The target is a polynucleotide kinase PNKP phosphatase domain-containing protein from Caudoviricetes.

Target sequence: MSEYDPLAGRTIVPKRTGVIVDIDGTLCDVTSIRHYVLVPEGVEKDFDSFHRESVHCPPHQQTLDYIRNAVEDGHDIIFVSARKEKWRQPTELFIGKHMTGLQWFGPFMRANGDVRKDFEVKRDIHTHLSRWWNIVGAIDDNPSIIALWEELGIPVEIVPGWSNEAAAAYIQGDQ

Starting minibinder sequence: MVKIKVRVEKDGKTVNLELTPEQSQELQRKVLAKGRIYEDWIIKFFDAYDEVLENKEVTKESPNFRVEIRLE

Binding was never measured, and the structures and outcomes that follow are all computed predictions.

The first step, E22G + F46Y, is strongly disfavored by the calculation. In the starting binder, E22 on the first helix rests against the target's V13, and F46 on the second helix lies against the target's W132. The variant cannot be placed reliably on the target. Glycine tends to loosen a helix and tyrosine adds a hydroxyl to a nonpolar contact, so either swap could be responsible. The starting design remains the running best.

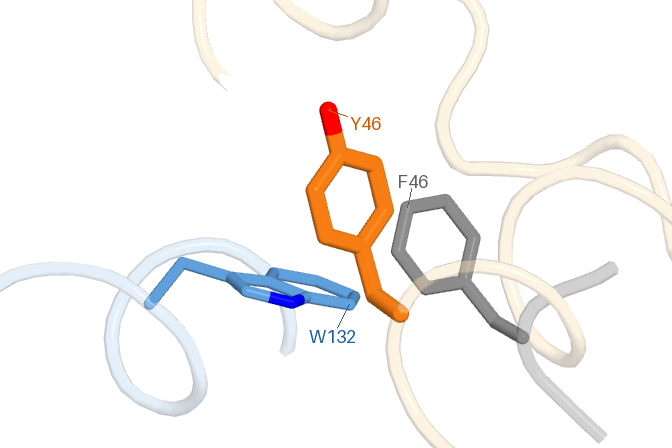
F46Y beside the target's W132, with the old side chain in gray, the new one in orange and target residues in blue. Here and below, any dashes link polar atoms that lie close in one sampled model; some don't hold up in repeat predictions, and the text doesn't count them.

With Q25E + F46M, the modelled interface deteriorates. Q25, on the binder's first helix, touches the target's V13 and hydrogen bonds to its backbone. Glutamate has much the same shape but cannot donate a hydrogen bond, while methionine removes the ring that meets the target's W132. The binding mode becomes uncertain, and the two effects cannot be separated.

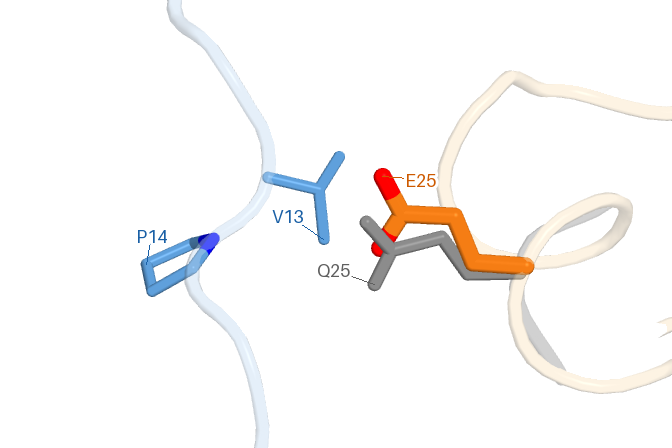
Q25E near the target's V13 and P14, with the variant laid onto the earlier design's pose.

R36Y is computed to be unfavorable. R36 sits in the loop after the binder's first helix and leans against the target's R88, despite their shared positive charge. Tyrosine removes that apparent repulsion, yet leaves no dependable pose. Arginines can stack through their flat ends, so the pairing may be more useful than the charges suggest.

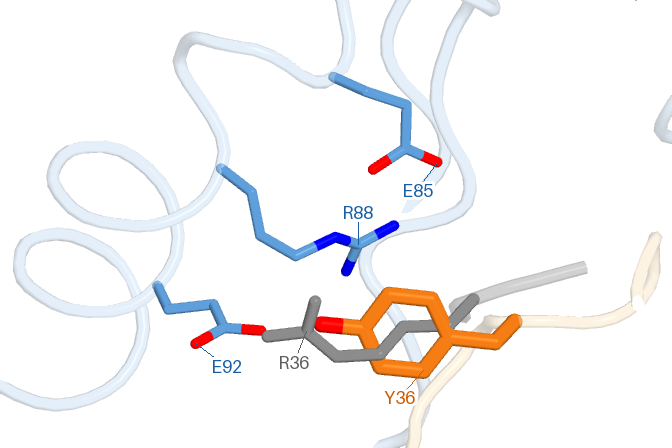
R36Y with the target's E85, R88 and E92.

The calculation disfavors E22N + A33S. The shorter N22 loses the contact that E22 makes with the target's V13. At the end of the same helix, S33 behaves like alanine, touching the target's F105 and keeping a backbone hydrogen bond with G106. The binder's L53 gains a contact with the target's L7. The loss at V13 may matter, but both new residues are also poorer helix formers.

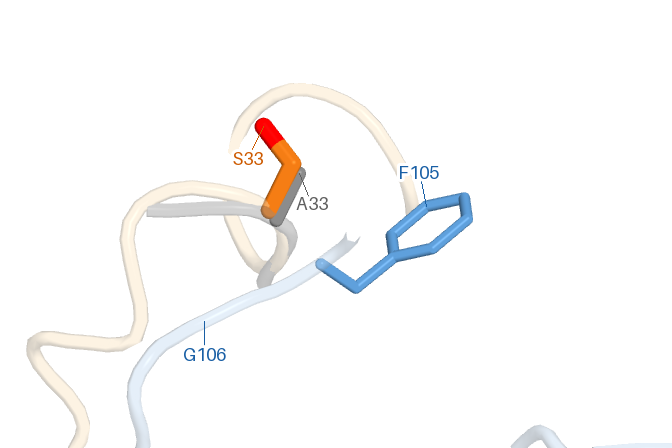
A33S beside the target's F105 and G106.

The modelled interface deteriorates sharply with R29V + I37K. R29, on the binder's first helix, lies against the target's W133 and the like-charged R16, and I37 in the loop nestles against the target's F108 and H128. The variant finds no settled position. Valine may be too short and too awkward in a helix, or lysine too polar for those rings.

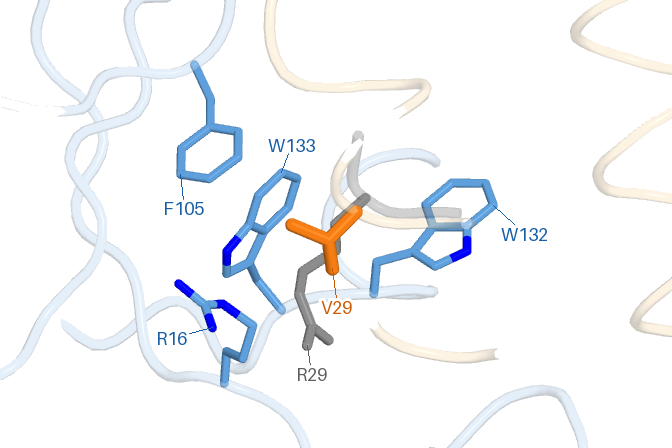
R29V among the target's R16, F105, W132 and W133.

D11N + V15I leaves the computed outcome essentially unchanged. These binder positions, in a loop and on the second strand, make no lasting contact with the target before or after. The pose moves without a clear benefit, and the swaps are not kept.

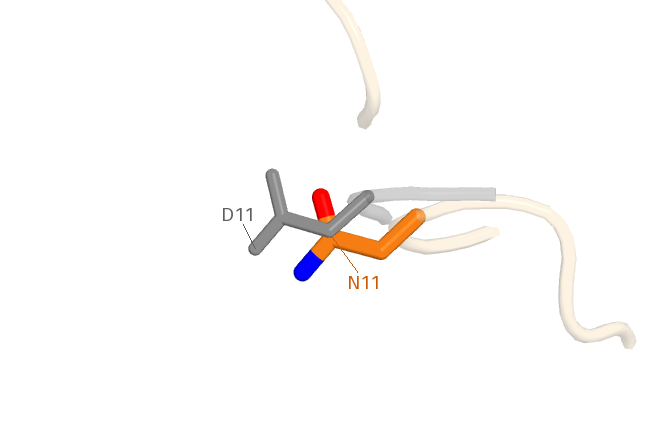
D11N, with no target residue close enough to be drawn.

V6A is computed to be highly unfavorable. V6, on the binder's first strand, has no regular contact with the target, yet the variant's placement becomes unreliable. Interface contacts do not explain this. Valine suits strands better than alanine does, so it may support the binder's own fold.

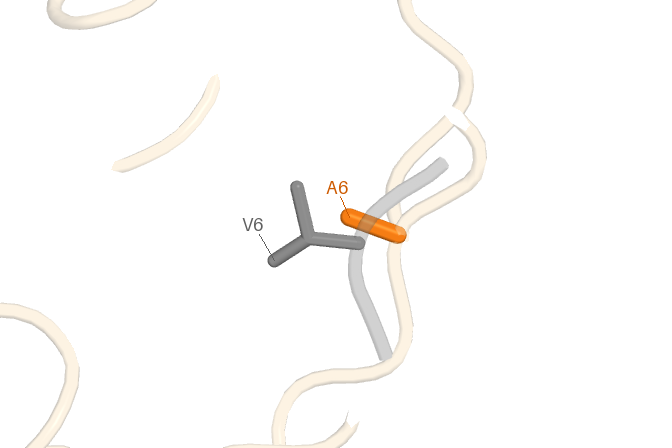
V6A, with the variant laid onto the earlier design's pose and no target residue near enough to be drawn.

The next step, I37R, is disfavored by the calculation. The arginine keeps the contact with the target's H128, trades F108 for I125, and hydrogen bonds to the backbone of M109. Meanwhile, the binder's Y38 loses its own bond to that backbone. One hydrogen bond thus replaces another while a nonpolar contact with F108 disappears, which probably makes this a poor exchange.

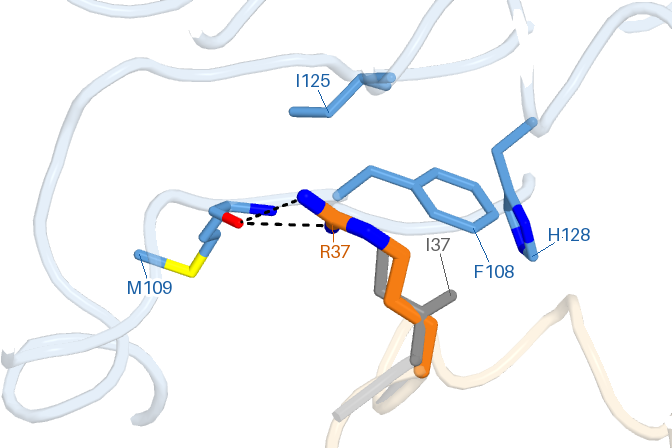
I37R with the target's F108, M109, I125 and H128.

For K34Q + R36L, the result is computed to be very unfavorable. K34, in the binder's loop, hydrogen bonds to the target's R88 through its backbone, as glutamine could in principle. Leucine replaces the arginine lying against R88, and the pose can no longer be trusted. This echoes R36Y, although a contribution from K34Q cannot be excluded.

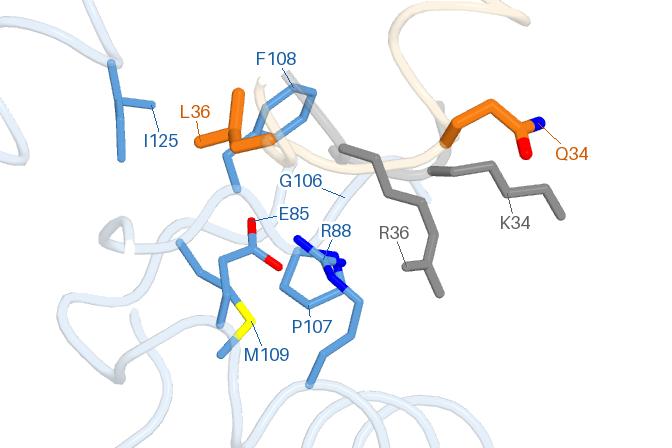
K34Q + R36L near the target's E85, R88 and G106 through M109, with the variant laid onto the earlier design's pose.

With Q25F, the modelled interface improves. The binder gives up its hydrogen bond to the backbone of the target's V13, but the phenylalanine still touches V13 and reaches K15 and W132 as well. The binder's R29 also comes into contact with W132. A broad nonpolar ring bridging these residues seems to be worth more than the lost bond. This variant becomes the running best.

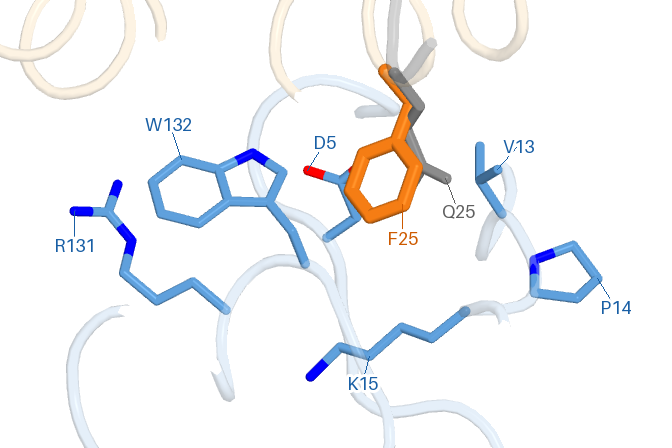
Q25F among the target's D5, V13, P14, K15, R131 and W132.

Q28M, made on that new background, is heavily disfavored by the calculation. Q28, one helical turn from the binder's F25, both touches the target's W132 and hydrogen bonds to it. Methionine is similar in size but lacks the amide, and the variant has no well-defined pose. The likely lesson is that this position needs its polar group.

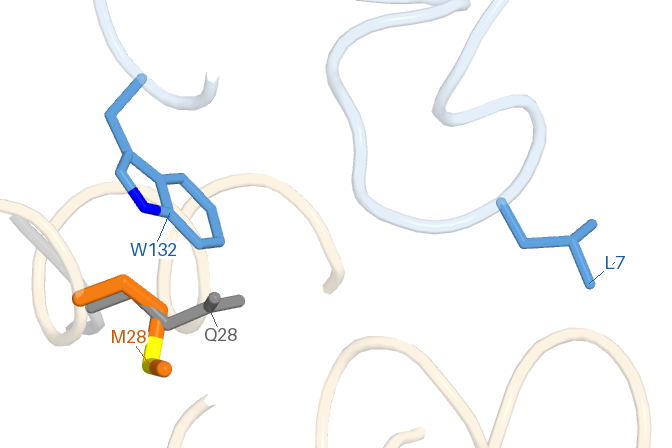
Q28M near the target's L7 and W132.

The calculation favors K34G + L53K. G34 keeps the backbone hydrogen bond to the target's R88, so that bond needs no lysine side chain. On the binder's second helix, L53 touches the target's P6 and L7; K53 keeps P6, lets go of L7 and hydrogen bonds to the backbone of D5. Elsewhere, the binder's I4, P21 and F25 gain contacts with the target's L7, T11 and Y4, respectively. A closer fit to the target's N-terminal loop may explain the gain, though neither swap is tested alone. Both enter the running best.

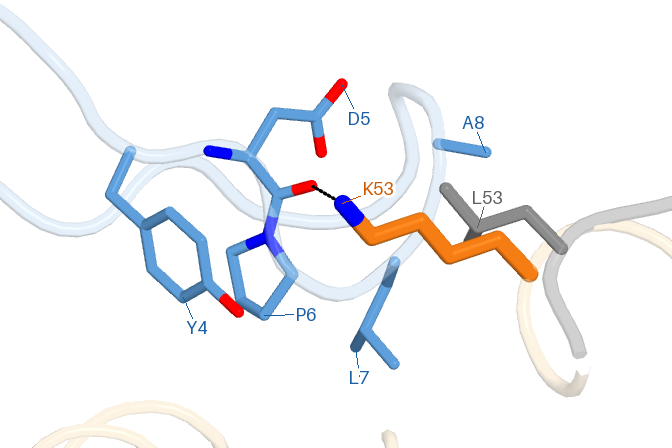
L53K alongside the target's Y4, D5, P6, L7 and A8.

I37L + F46S makes the modelled interface deteriorate severely. Leucine changes the branching of the side chain against the target's F108 and H128, and serine strips away the ring against the target's W132. No credible pose remains. The serine is chemically the more drastic change, but its effect is not isolated.

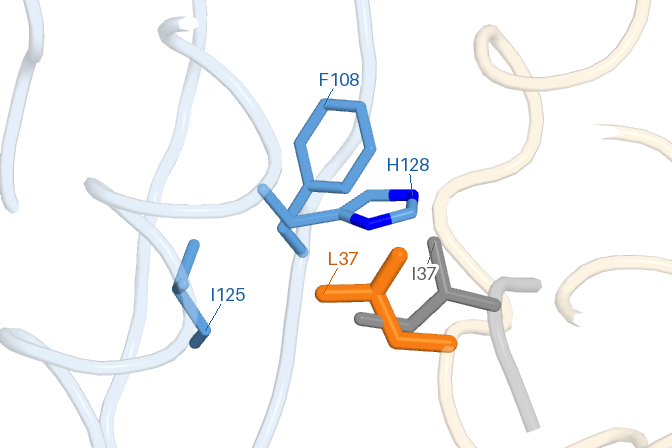
I37L with the target's F108, I125 and H128.

The swap P21L is computed to be unfavorable. P21, early in the binder's first helix, fits against the target's L7 and T11, whereas leucine only grazes R10 and T11. The pose shifts, so the binder's I4 loses the target's L7, and F25 loses Y4 and K15. The compact proline appears to seat this end of the helix for its neighbors.

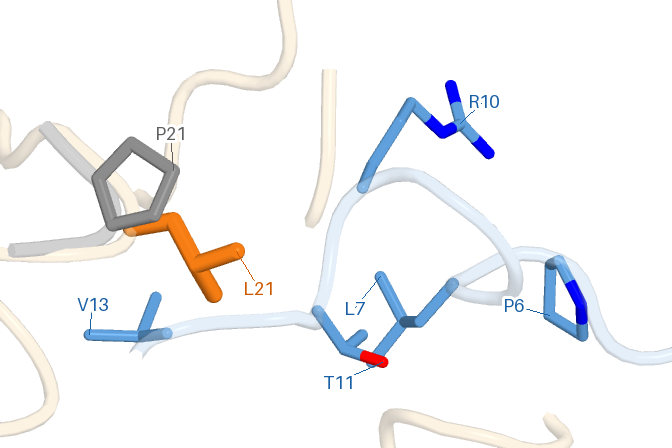
P21L near the target's P6, L7, R10, T11 and V13.

The calculation strongly disfavors I4V + F25P. Valine shortens the binder's strand residue that touches the target's L7. Proline removes the ring spanning the target's Y4, V13, K15 and W132, and is likely to distort the helix too. The variant's placement is uncertain, with proline the more plausible but unproven cause.

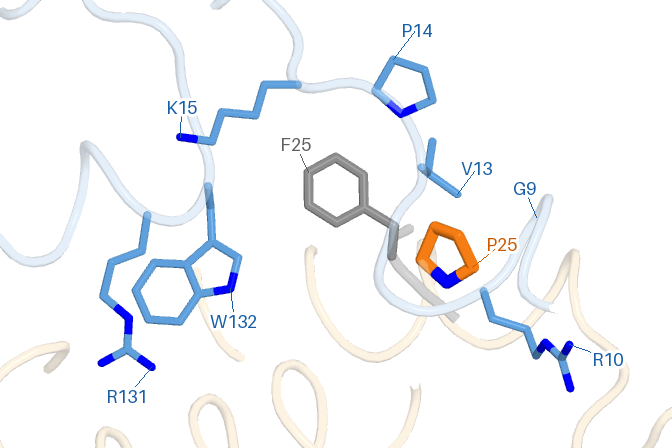
F25P with the target's G9, R10, V13, P14, K15, R131 and W132.

Under Q28M + Y49L, the modelled interface deteriorates greatly. In the running best, the binder's Q28 now hydrogen bonds to the target's Y4 as well as W132, while Y49 on the second helix has no persistent target contact. The pose is again unresolved. Losing the amide could be enough, given the result for Q28M alone, so little is learned about Y49L.

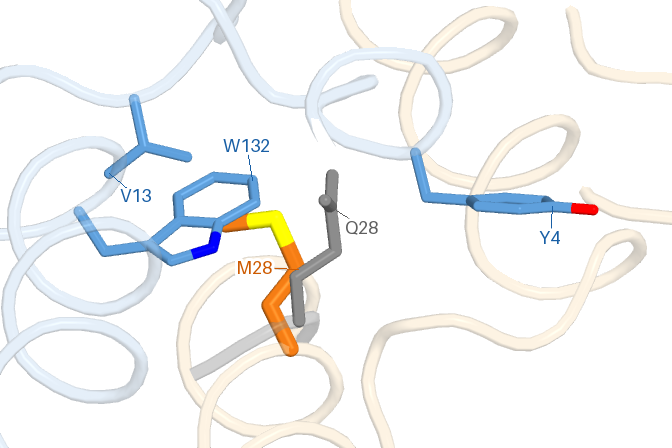
Q28M with the target's Y4, V13 and W132.

R29H is favored by the calculation. Histidine keeps the arginine's contacts with the target's R16, W132 and W133, and adds a hydrogen bond to the backbone of W132. Being mostly neutral, it probably also relieves repulsion from R16, which now forms a salt bridge with the binder's E26. The swap is kept.

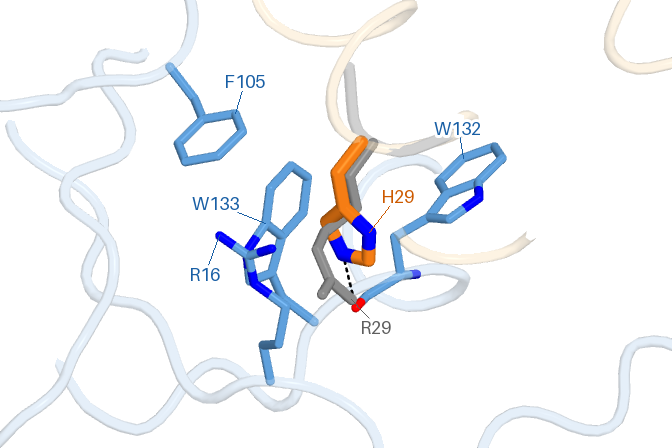
R29H among the target's R16, F105, W132 and W133.

The best design overall carries Q25F + R29H + K34G + L53K. It is computed to be far more favorable than the start, and its interface is predicted with confidence.

Final sequence: MVKIKVRVEKDGKTVNLELTPEQSFELQHKVLAGGRIYEDWIIKFFDAYDEVKENKEVTKESPNFRVEIRLE

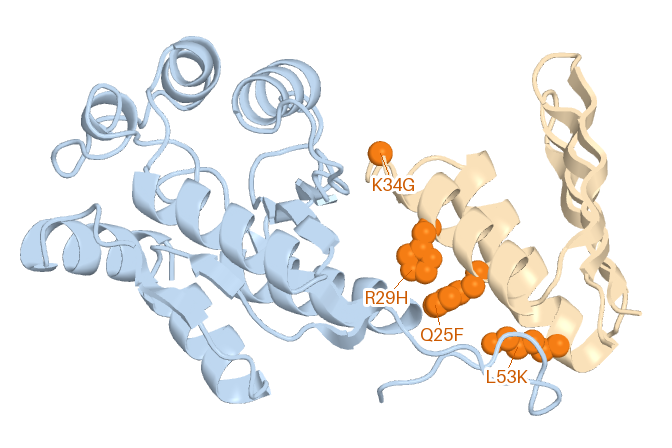
The whole final complex, with the target in pale blue, the binder in pale orange and the side chains that differ from the start as orange spheres.

The predictions favor a binder that surrounds the target's W132 with complementary chemistry: an aromatic ring at binder position 25, a hydrogen-bonding amide at 28 and a histidine at 29, which leaves the target's R16 free to pair with E26. The binder's L32 and F46 add nonpolar contact with W132, although L32 is never varied and F46 only in pairs. Beside them, the binder's D50 forms a salt bridge with the target's R131.

In the binder's loop, the predictions favor isoleucine at 37 against the target's F108 and H128, with Y38 bonded to the backbone of M109. Arginine is preferred at 36, where it lies against the target's R88 and, in the final design, pairs with E92. Positions 34 and 35 hold R88 through their backbones. Along the target's N-terminal loop, the favored design offers proline at 21, nonpolar side chains against L7, and lysine at 53 reaching the backbone of D5.

The calculations argue against methionine at binder position 28, leucine at 21, tyrosine at 36 and arginine at 37. They also caution against trimming the binder's V6, even though it lies outside the modelled interface.